User: The target is an endonuclease/exonuclease/phosphatase domain-containing protein from Bagridae: MTQFHGAGGSWATVGRRSRRGRRVHRQREKRKGKSVGLRIGTLNVGTMTGKGRELADMMERRKVDILCVQETRWKGSKARSIGAGFKLFYYAVDSKRNGVGVVLKEEFVRNVLEVKRVSDRVMSLKLEFEGVMNVVSGYAPQVGCELEEKERFWSELDEVMESIPTGERW

The starting nanobody is: QVQLVESGGGLVQPRGSLRLSCAASGFISSIYFISWYRQAPGKEREMVSTIFIEDGDTNYSDSVKGRFTISRDNAKNTVYLHMNSLKPEDTAVYYCNAITSYGSPWGQGTQVTVSS

In silico complex, binder last:
Amino acid sequence: MTQFHGAGGSWATVGRRSRRGRRVHRQREKRKGKSVGLRIGTLNVGTMTGKGRELADMMERRKVDILCVQETRWKGSKARSIGAGFKLFYYAVDSKRNGVGVVLKEEFVRNVLEVKRVSDRVMSLKLEFEGVMNVVSGYAPQVGCELEEKERFWSELDEVMESIPTGERW
Amino acid sequence: QVQLVESGGGLVQPRGSLRLSCAASGFISSIYFISWYRQAPGKEREMVSTIFIEDGDTNYSDSVKGRFTISRDNAKNTVYLHMNSLKPEDTAVYYCNAITSYGSPWGQGTQVTVSS
Repeated sequence: MTQFHGAGGSWATVGRRSRRGRRVHRQREKRKGKSVGLRIGTLNVGTMTGKGRELADMMERRKVDILCVQETRWKGSKARSIGAGFKLFYYAVDSKRNGVGVVLKEEFVRNVLEVKRVSDRVMSLKLEFEGVMNVVSGYAPQVGCELEEKERFWSELDEVMESIPTGERW
Repeated sequence: QVQLVESGGGLVQPRGSLRLSCAASGFISSIYFISWYRQAPGKEREMVSTIFIEDGDTNYSDSVKGRFTISRDNAKNTVYLHMNSLKPEDTAVYYCNAITSYGSPWGQGTQVTVSS
């Protein structure tokens, strides 16, 4: 397994206050004398407009298998290609702010069991990799945001986390 | 939410052709992609083909590449699996599955039998 670390040092799901953060979740692989796993990261992209190819190239170069992204600013709730055999699953209410997503290698699409859209700040994918794994992408409100918005985000995140059965990874 | 109904299965001779349909209804705007799976007796269910709704991109398992084609009719909210050059090994129950924002429903399945 290879780790990928960035600003913030956390999964894009919880506690992020910056526009960027990277956290690696190790998925244990069982092989004699060898460790094999997924490389999972997070990145606040600021906007996906004009950045699909750049992001795909970075993932390919750094051998990132799954990337949680924040601040996509692409309206809609869809999945689309961003180049180099990578698929972006995303949600945003409008094109001007927020938006969350998860980028996967196309070969992992067969591992997707569920896509849960909660808000333009919280999204999750349920994946099958020798057991069920939940990848949650979150974009926490900045310190200056209104209390109601901050409380809404934490409530949305709590809802997602509570929906994950105890026996599944996250 | 989303409901899926498969149709078009049946008995076909080797090297024959068949078209399966997966009709989607309900909250179809929530669908990210639709996949065909198949399951032969005593075997695990396996992915056959996938189509992404937004960009129309498609994916195929190695066992069916060049023989099967997945397509979509937007007006009818229906995904097709065009199966050509059928082999006895293609005998299975074929299922469609949708990955959506609110769940991942399966159709009831349709039997395809390729007799030699």

Where do they meet?

Advisor: Mainly on target strands bearing a hydrophobic patch (Ala79, Phe89, Val115, with nearby Val109 and Val112) and basic Lys78, Arg80, Lys87 and Arg117. The nanobody's Tyr32, Phe33, Phe52 and Ile99 cover the patch. Numbering is sequential along each chain. All structures and binding outcomes here are computer predictions, not measurements.

User: Are Asn59 to Leu in CDR2 and Ile99 to Tyr in CDR3 together favourable for binding?

Advisor: Strongly unfavourable, as predicted. Asn59 grazes target Glu106 and Ile99 rests against Val115, but the variant has no reliable placement. Tyrosine may be too bulky, though the mutations cannot be separated.

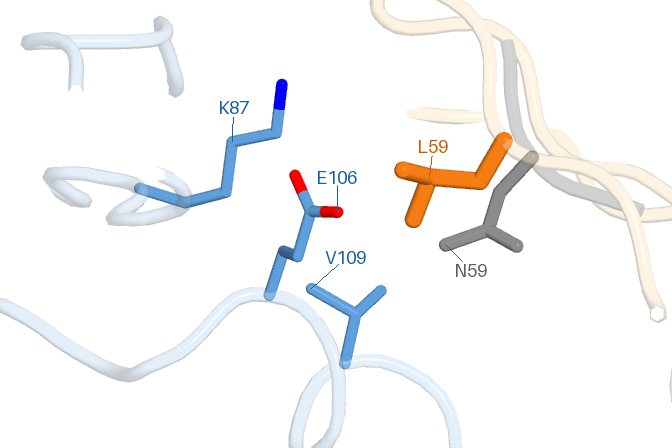
Asn59 to Leu near target Lys87, Glu106 and Val109, with the old side chain grey, the new orange and target residues blue. In every panel, a dashed line is a polar contact in that particular model; a bond that most other predictions lack is treated as absent in the text.

User: Gain or loss from Tyr32 to Asp in CDR1 with Ile99 to Val?

Advisor: A predicted gain. Position 32 gives up its hydrogen bond to target Ser77, keeps touching Ala79 and Phe89, and forms a salt bridge with Arg117, plausibly suiting this basic surface. Val99 meets target Val112 and Glu114 instead of Val115, whose backbone now pairs with binder Thr100. Both mutations enter the parent sequence, the base for further steps.

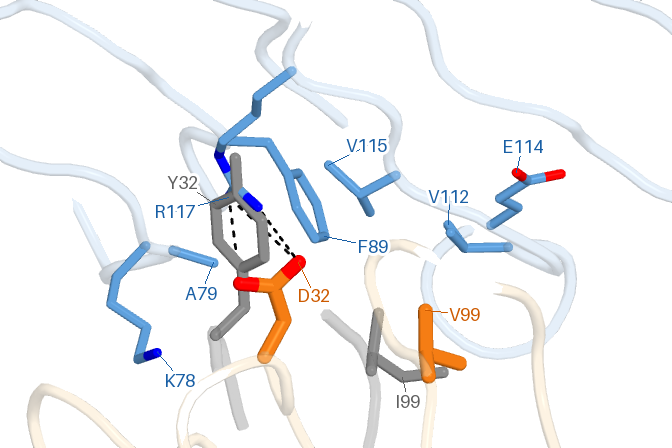
Tyr32 to Asp and Ile99 to Val, with target Phe89, Val112, Glu114 and Arg117.

User: What follows from Phe52 to Glu in CDR2 with Tyr102 to Thr in CDR3?

Advisor: Decline, predicted to be steep. Phe52 lies against target Ala79, Lys87 and Val109, while Tyr102 only skims Glu114. No dependable complex emerges, perhaps because burying a carboxylate against hydrophobic residues is costly.

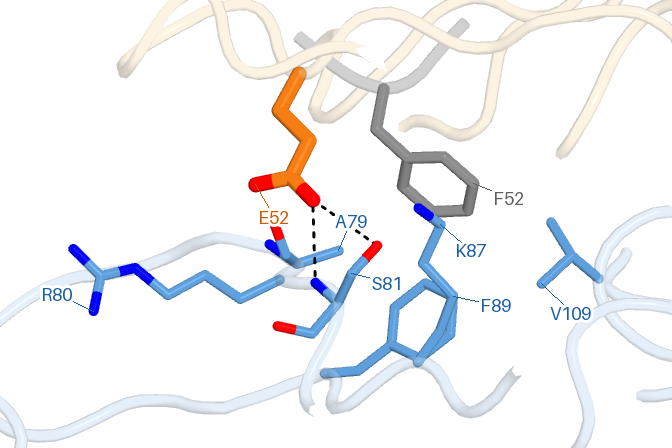
Phe52 to Glu, with target Ala79, Lys87 and Val109.

User: Does Gly103 to Leu with Ser104 to Tyr, both in CDR3, lose affinity?

Advisor: Yes, predicted affinity falls sharply. Gly103 sits at the edge of target Leu113 and Glu114, and Ser104 hydrogen-bonds to the Leu113 backbone. The variant's position is uncertain; two large side chains may crowd this strand.

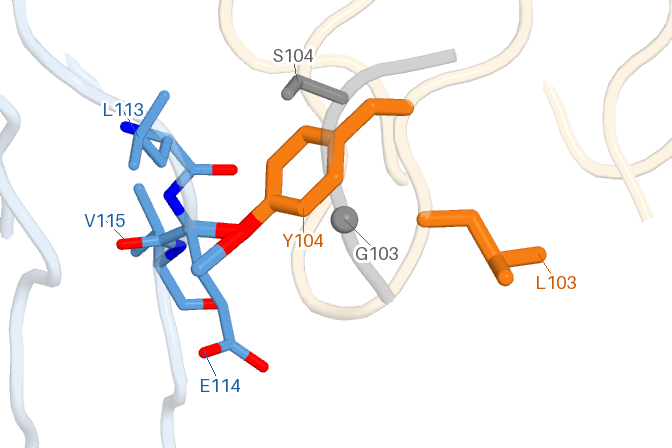
Gly103 to Leu and Ser104 to Tyr, with target Leu113, Glu114 and Val115.

User: Is Ile31 to Gln in CDR1 with Asp57 to Glu in CDR2 favourable?

Advisor: Unfavourable, by prediction. Either residue at 31 hardly reaches target Lys78. Glu57 keeps the salt bridge to Lys87 and adds a hydrogen bond to Ser81, but binder Asp32 loses its packing against Ala79 and Phe89, suggesting a shifted fit.

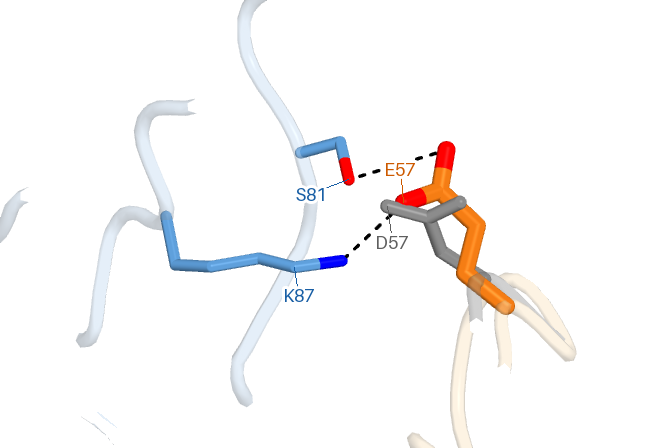
Asp57 to Glu, with target Ser81 and Lys87.

User: Gain or loss from Ile31 to Thr with Val99 to Thr?

Advisor: A computed loss. Position 31 stays peripheral. Threonine resembles valine in shape but is more polar, and at 99 the packing against target Val112 and Glu114 fades. Binder Thr100 also loses its backbone bond to Val115, so CDR3 seems to loosen.

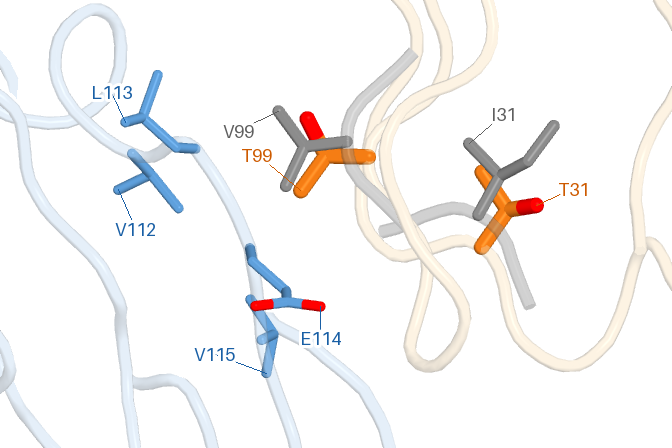
Val99 to Thr and Ile31 to Thr, with target Val112 through Val115.

User: How would you sum up Asp32 to Leu with Phe33 to Tyr, both in CDR1?

Advisor: A large predicted decline. In the parent sequence, Asp32 pairs with target Arg117, and Phe33 covers Phe89, Val109 and Val112. Leucine cannot form that salt bridge, but without a trustworthy structure the cause stays open.

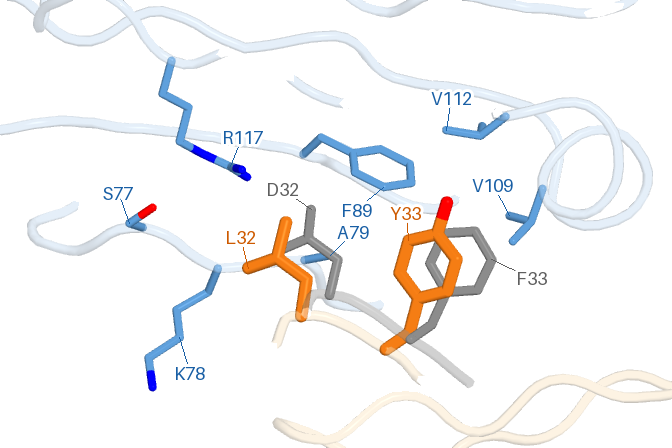
Asp32 to Leu and Phe33 to Tyr, with target Phe89, Val109 and Arg117.

User: Does Asp32 to Phe with Ser101 to Lys in CDR3 cost affinity?

Advisor: Yes, heavily, in the prediction. The acid facing target Arg117 disappears, and lysine puts a positive charge where Ser101 brushes that same arginine. Repulsion is plausible, though the variant cannot be placed reliably.

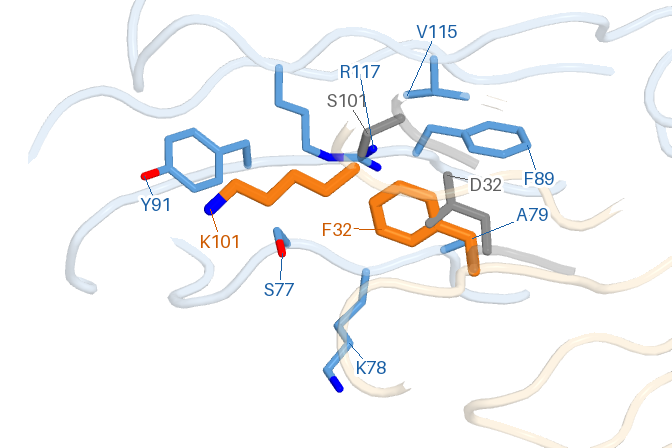
Asp32 to Phe and Ser101 to Lys, with target Phe89, Val115 and Arg117.

User: Favourable or unfavourable: Phe33 to Met with Thr100 to Phe in CDR3?

Advisor: Unfavourable for modelled binding. Met33 still reaches target Val109 and Val112 but misses Phe89, which may prefer an aromatic partner. Phe100 lacks the backbone bond Thr100 makes to target Val115, so either mutation could contribute.

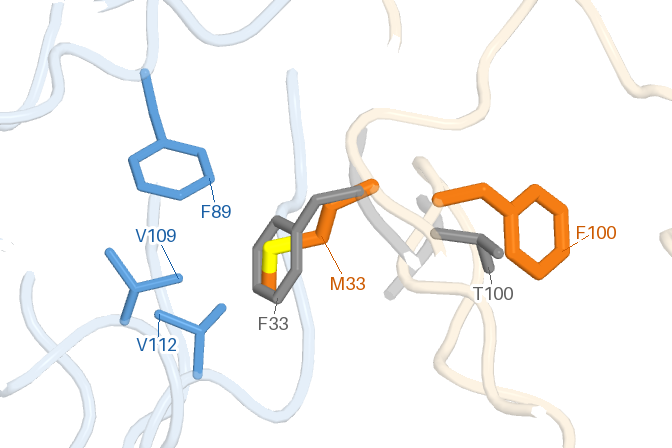
Phe33 to Met and Thr100 to Phe, with target Phe89, Val109 and Val112.

User: Gain or loss from Asp32 to Phe with Val99 to Lys?

Advisor: A large predicted loss, with no convincing arrangement. This step removes the salt bridge to target Arg117 and puts a long, charged side chain where valine meets Val112. Nearby target Glu114 apparently cannot compensate.

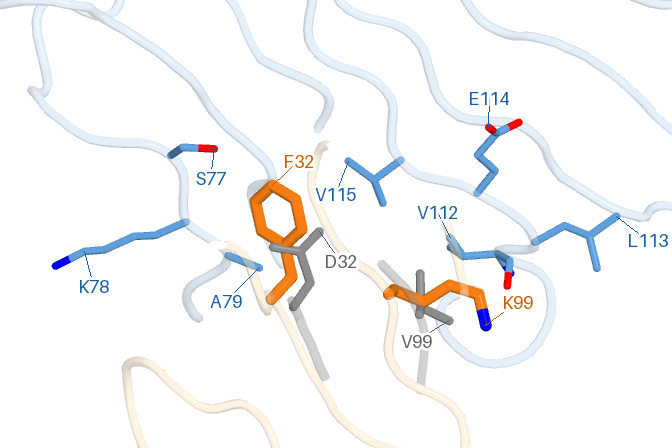
Asp32 to Phe and Val99 to Lys, with target Ala79, Val112 and Glu114.

User: What is the consequence of Ser29 to Asp in CDR1 with Asp57 to Trp?

Advisor: Improvement, as computed. Position 29 keeps its backbone hydrogen bond to target Lys78, now with a complementary charge nearby. Trp57 trades the Lys87 salt bridge for packing against Lys87 and Glu106, its broad ring plausibly covering their carbon chains. Binder Phe52 also reaches Arg80. Neither mutation is isolated, and both join the parent sequence.

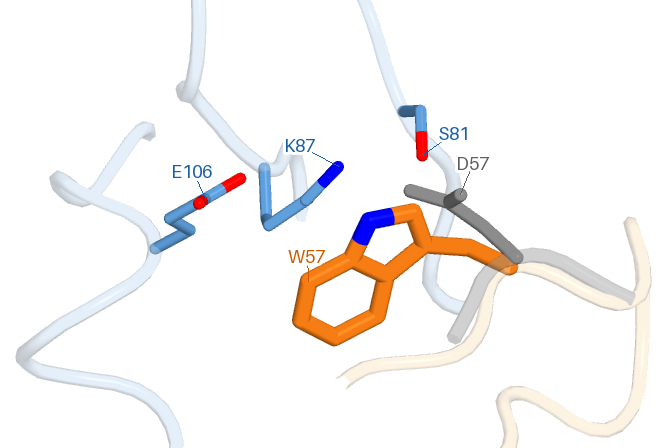
Asp57 to Trp, with target Ser81, Lys87 and Glu106.

User: Does Phe33 to Tyr with Phe52 to Trp lose affinity?

Advisor: Yes, a large drop is predicted. Both phenylalanines touch target Val109, and Phe52 also fits against Ala79, Arg80 and Lys87. Enlarging both rings may overfill this space, though no reliable structure confirms it.

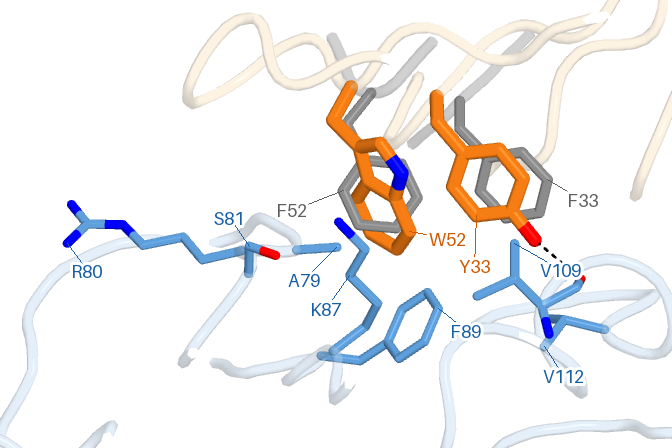
Phe52 to Trp and Phe33 to Tyr, with target Ala79, Phe89 and Val109.

User: Is Asp32 to Leu with Val99 to Ile favourable?

Advisor: Unfavourable, the prediction says. Leu32 touches target Lys78 and Val115 but loses Ala79, Phe89 and the Arg117 salt bridge. Ile99 moves from target Val112 to Leu113 and Val115. Hydrogen bonds to target Lys78 and Tyr90 vanish, and new ones to Glu106 and Ser77 apparently fall short.

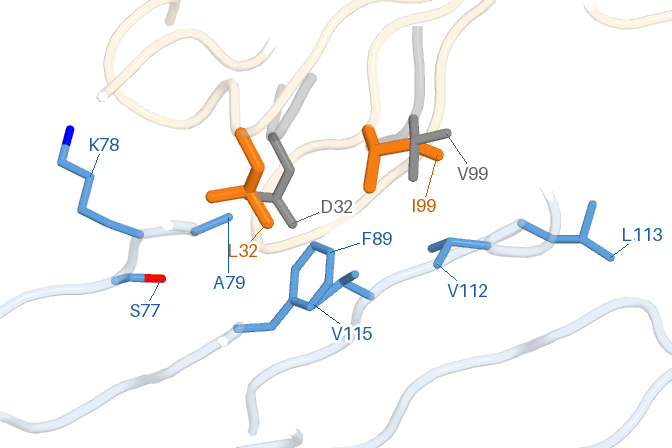
Asp32 to Leu and Val99 to Ile, with target Lys78, Leu113 and Val115.

User: Gain or loss from Phe33 to Tyr with Thr100 to Ile?

Advisor: A predicted gain. Tyr33 leaves target Val112 but stays against Phe89 and Val109, adding a hydrogen bond to the Val109 backbone. Ile100 loses threonine's backbone bond to Val115, while binder Glu54 gains a salt bridge with Arg80. Both mutations enter the parent sequence. The earlier losses involving Tyr33 therefore probably reflect its companion mutations or context.

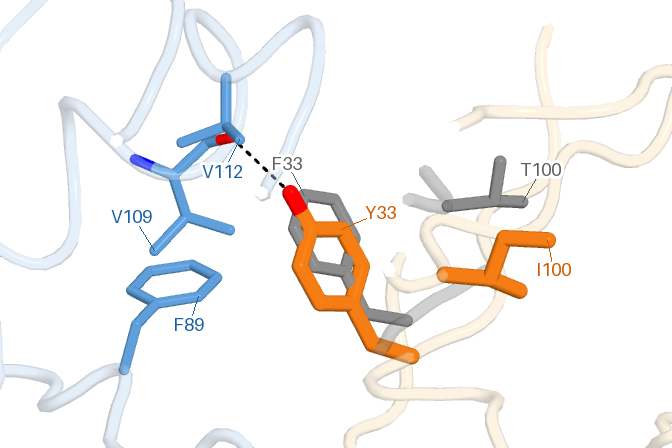
Phe33 to Tyr and Thr100 to Ile, with target Phe89, Val109 and Val112.

User: What comes of Asp32 to Phe with Glu54 to Pro in CDR2?

Advisor: Decline, computed to be severe. Asp32 pairs with target Arg117, while Glu54 pairs with Arg80 and hydrogen-bonds to Tyr90. The variant has no credible placement; it lacks both acids, and proline may also distort the loop.

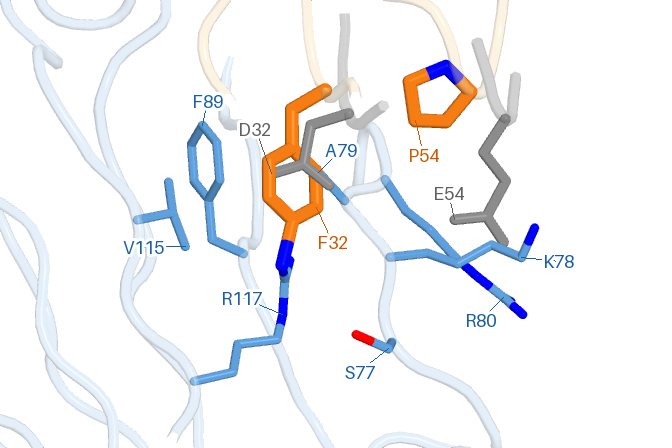
Asp32 to Phe and Glu54 to Pro, with target Lys78, Arg80 and Arg117.

User: Does Gly103 to Pro with Ser104 to Arg lose affinity?

Advisor: Yes, much weaker binding is expected. Gly103 grazes target Glu114, whereas Pro103 makes no lasting contact. Position 104 switches its hydrogen bond from the Leu113 backbone to that of Val112. Binder Tyr102 loses its hold on target Arg117 and Val118, suggesting a reshaped CDR3.

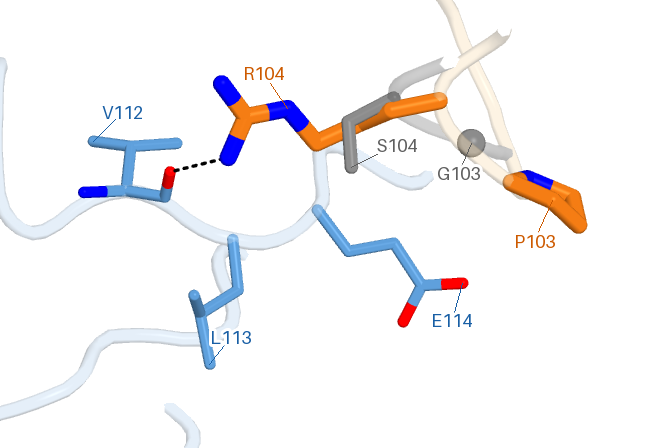
Ser104 to Arg and Gly103 to Pro, with target Val112, Leu113 and Glu114.

User: Which design comes out best?

Advisor: The one combining Ser29 to Asp, Tyr32 to Asp, Phe33 to Tyr, Asp57 to Trp, Ile99 to Val and Thr100 to Ile. It is predicted to bind far better than the start, with a confidently modelled interface.

Its sequence is: QVQLVESGGGLVQPRGSLRLSCAASGFIDSIDYISWYRQAPGKEREMVSTIFIEDGWTNYSDSVKGRFTISRDNAKNTVYLHMNSLKPEDTAVYYCNAVISYGSPWGQGTQVTVSS

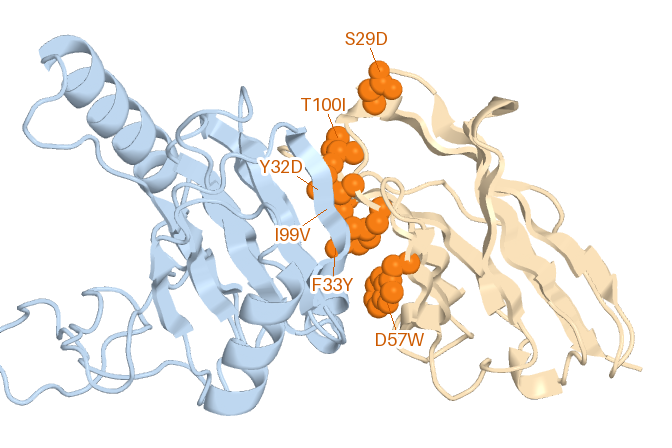
The whole final complex, with the target pale blue, the binder pale orange and changed side chains as orange spheres.

User: What does this target want from a binder?

Advisor: The predictions favour aromatic packing flanked by acids. Binder Tyr33 and Phe52 cover the patch around target Ala79, Phe89 and Val109, and Trp57 lies against Lys87 and Glu106. Binder Asp32 and Glu54 pair with target Arg117 and Arg80 respectively, while Asp55 hydrogen-bonds to Ser81. In CDR3, Tyr102 and Ser104 bond to the target backbone between Leu113 and Val118, with small residues favoured at 103 and 104 and valine at 99.

The predictions disfavour hydrophobic replacements for Asp32, methionine at 33, glutamate or tryptophan at 52, proline at 54, polar or bulky residues at 99, and enlarging 103 and 104. Every step pairs two mutations, so these preferences for individual positions remain inferences.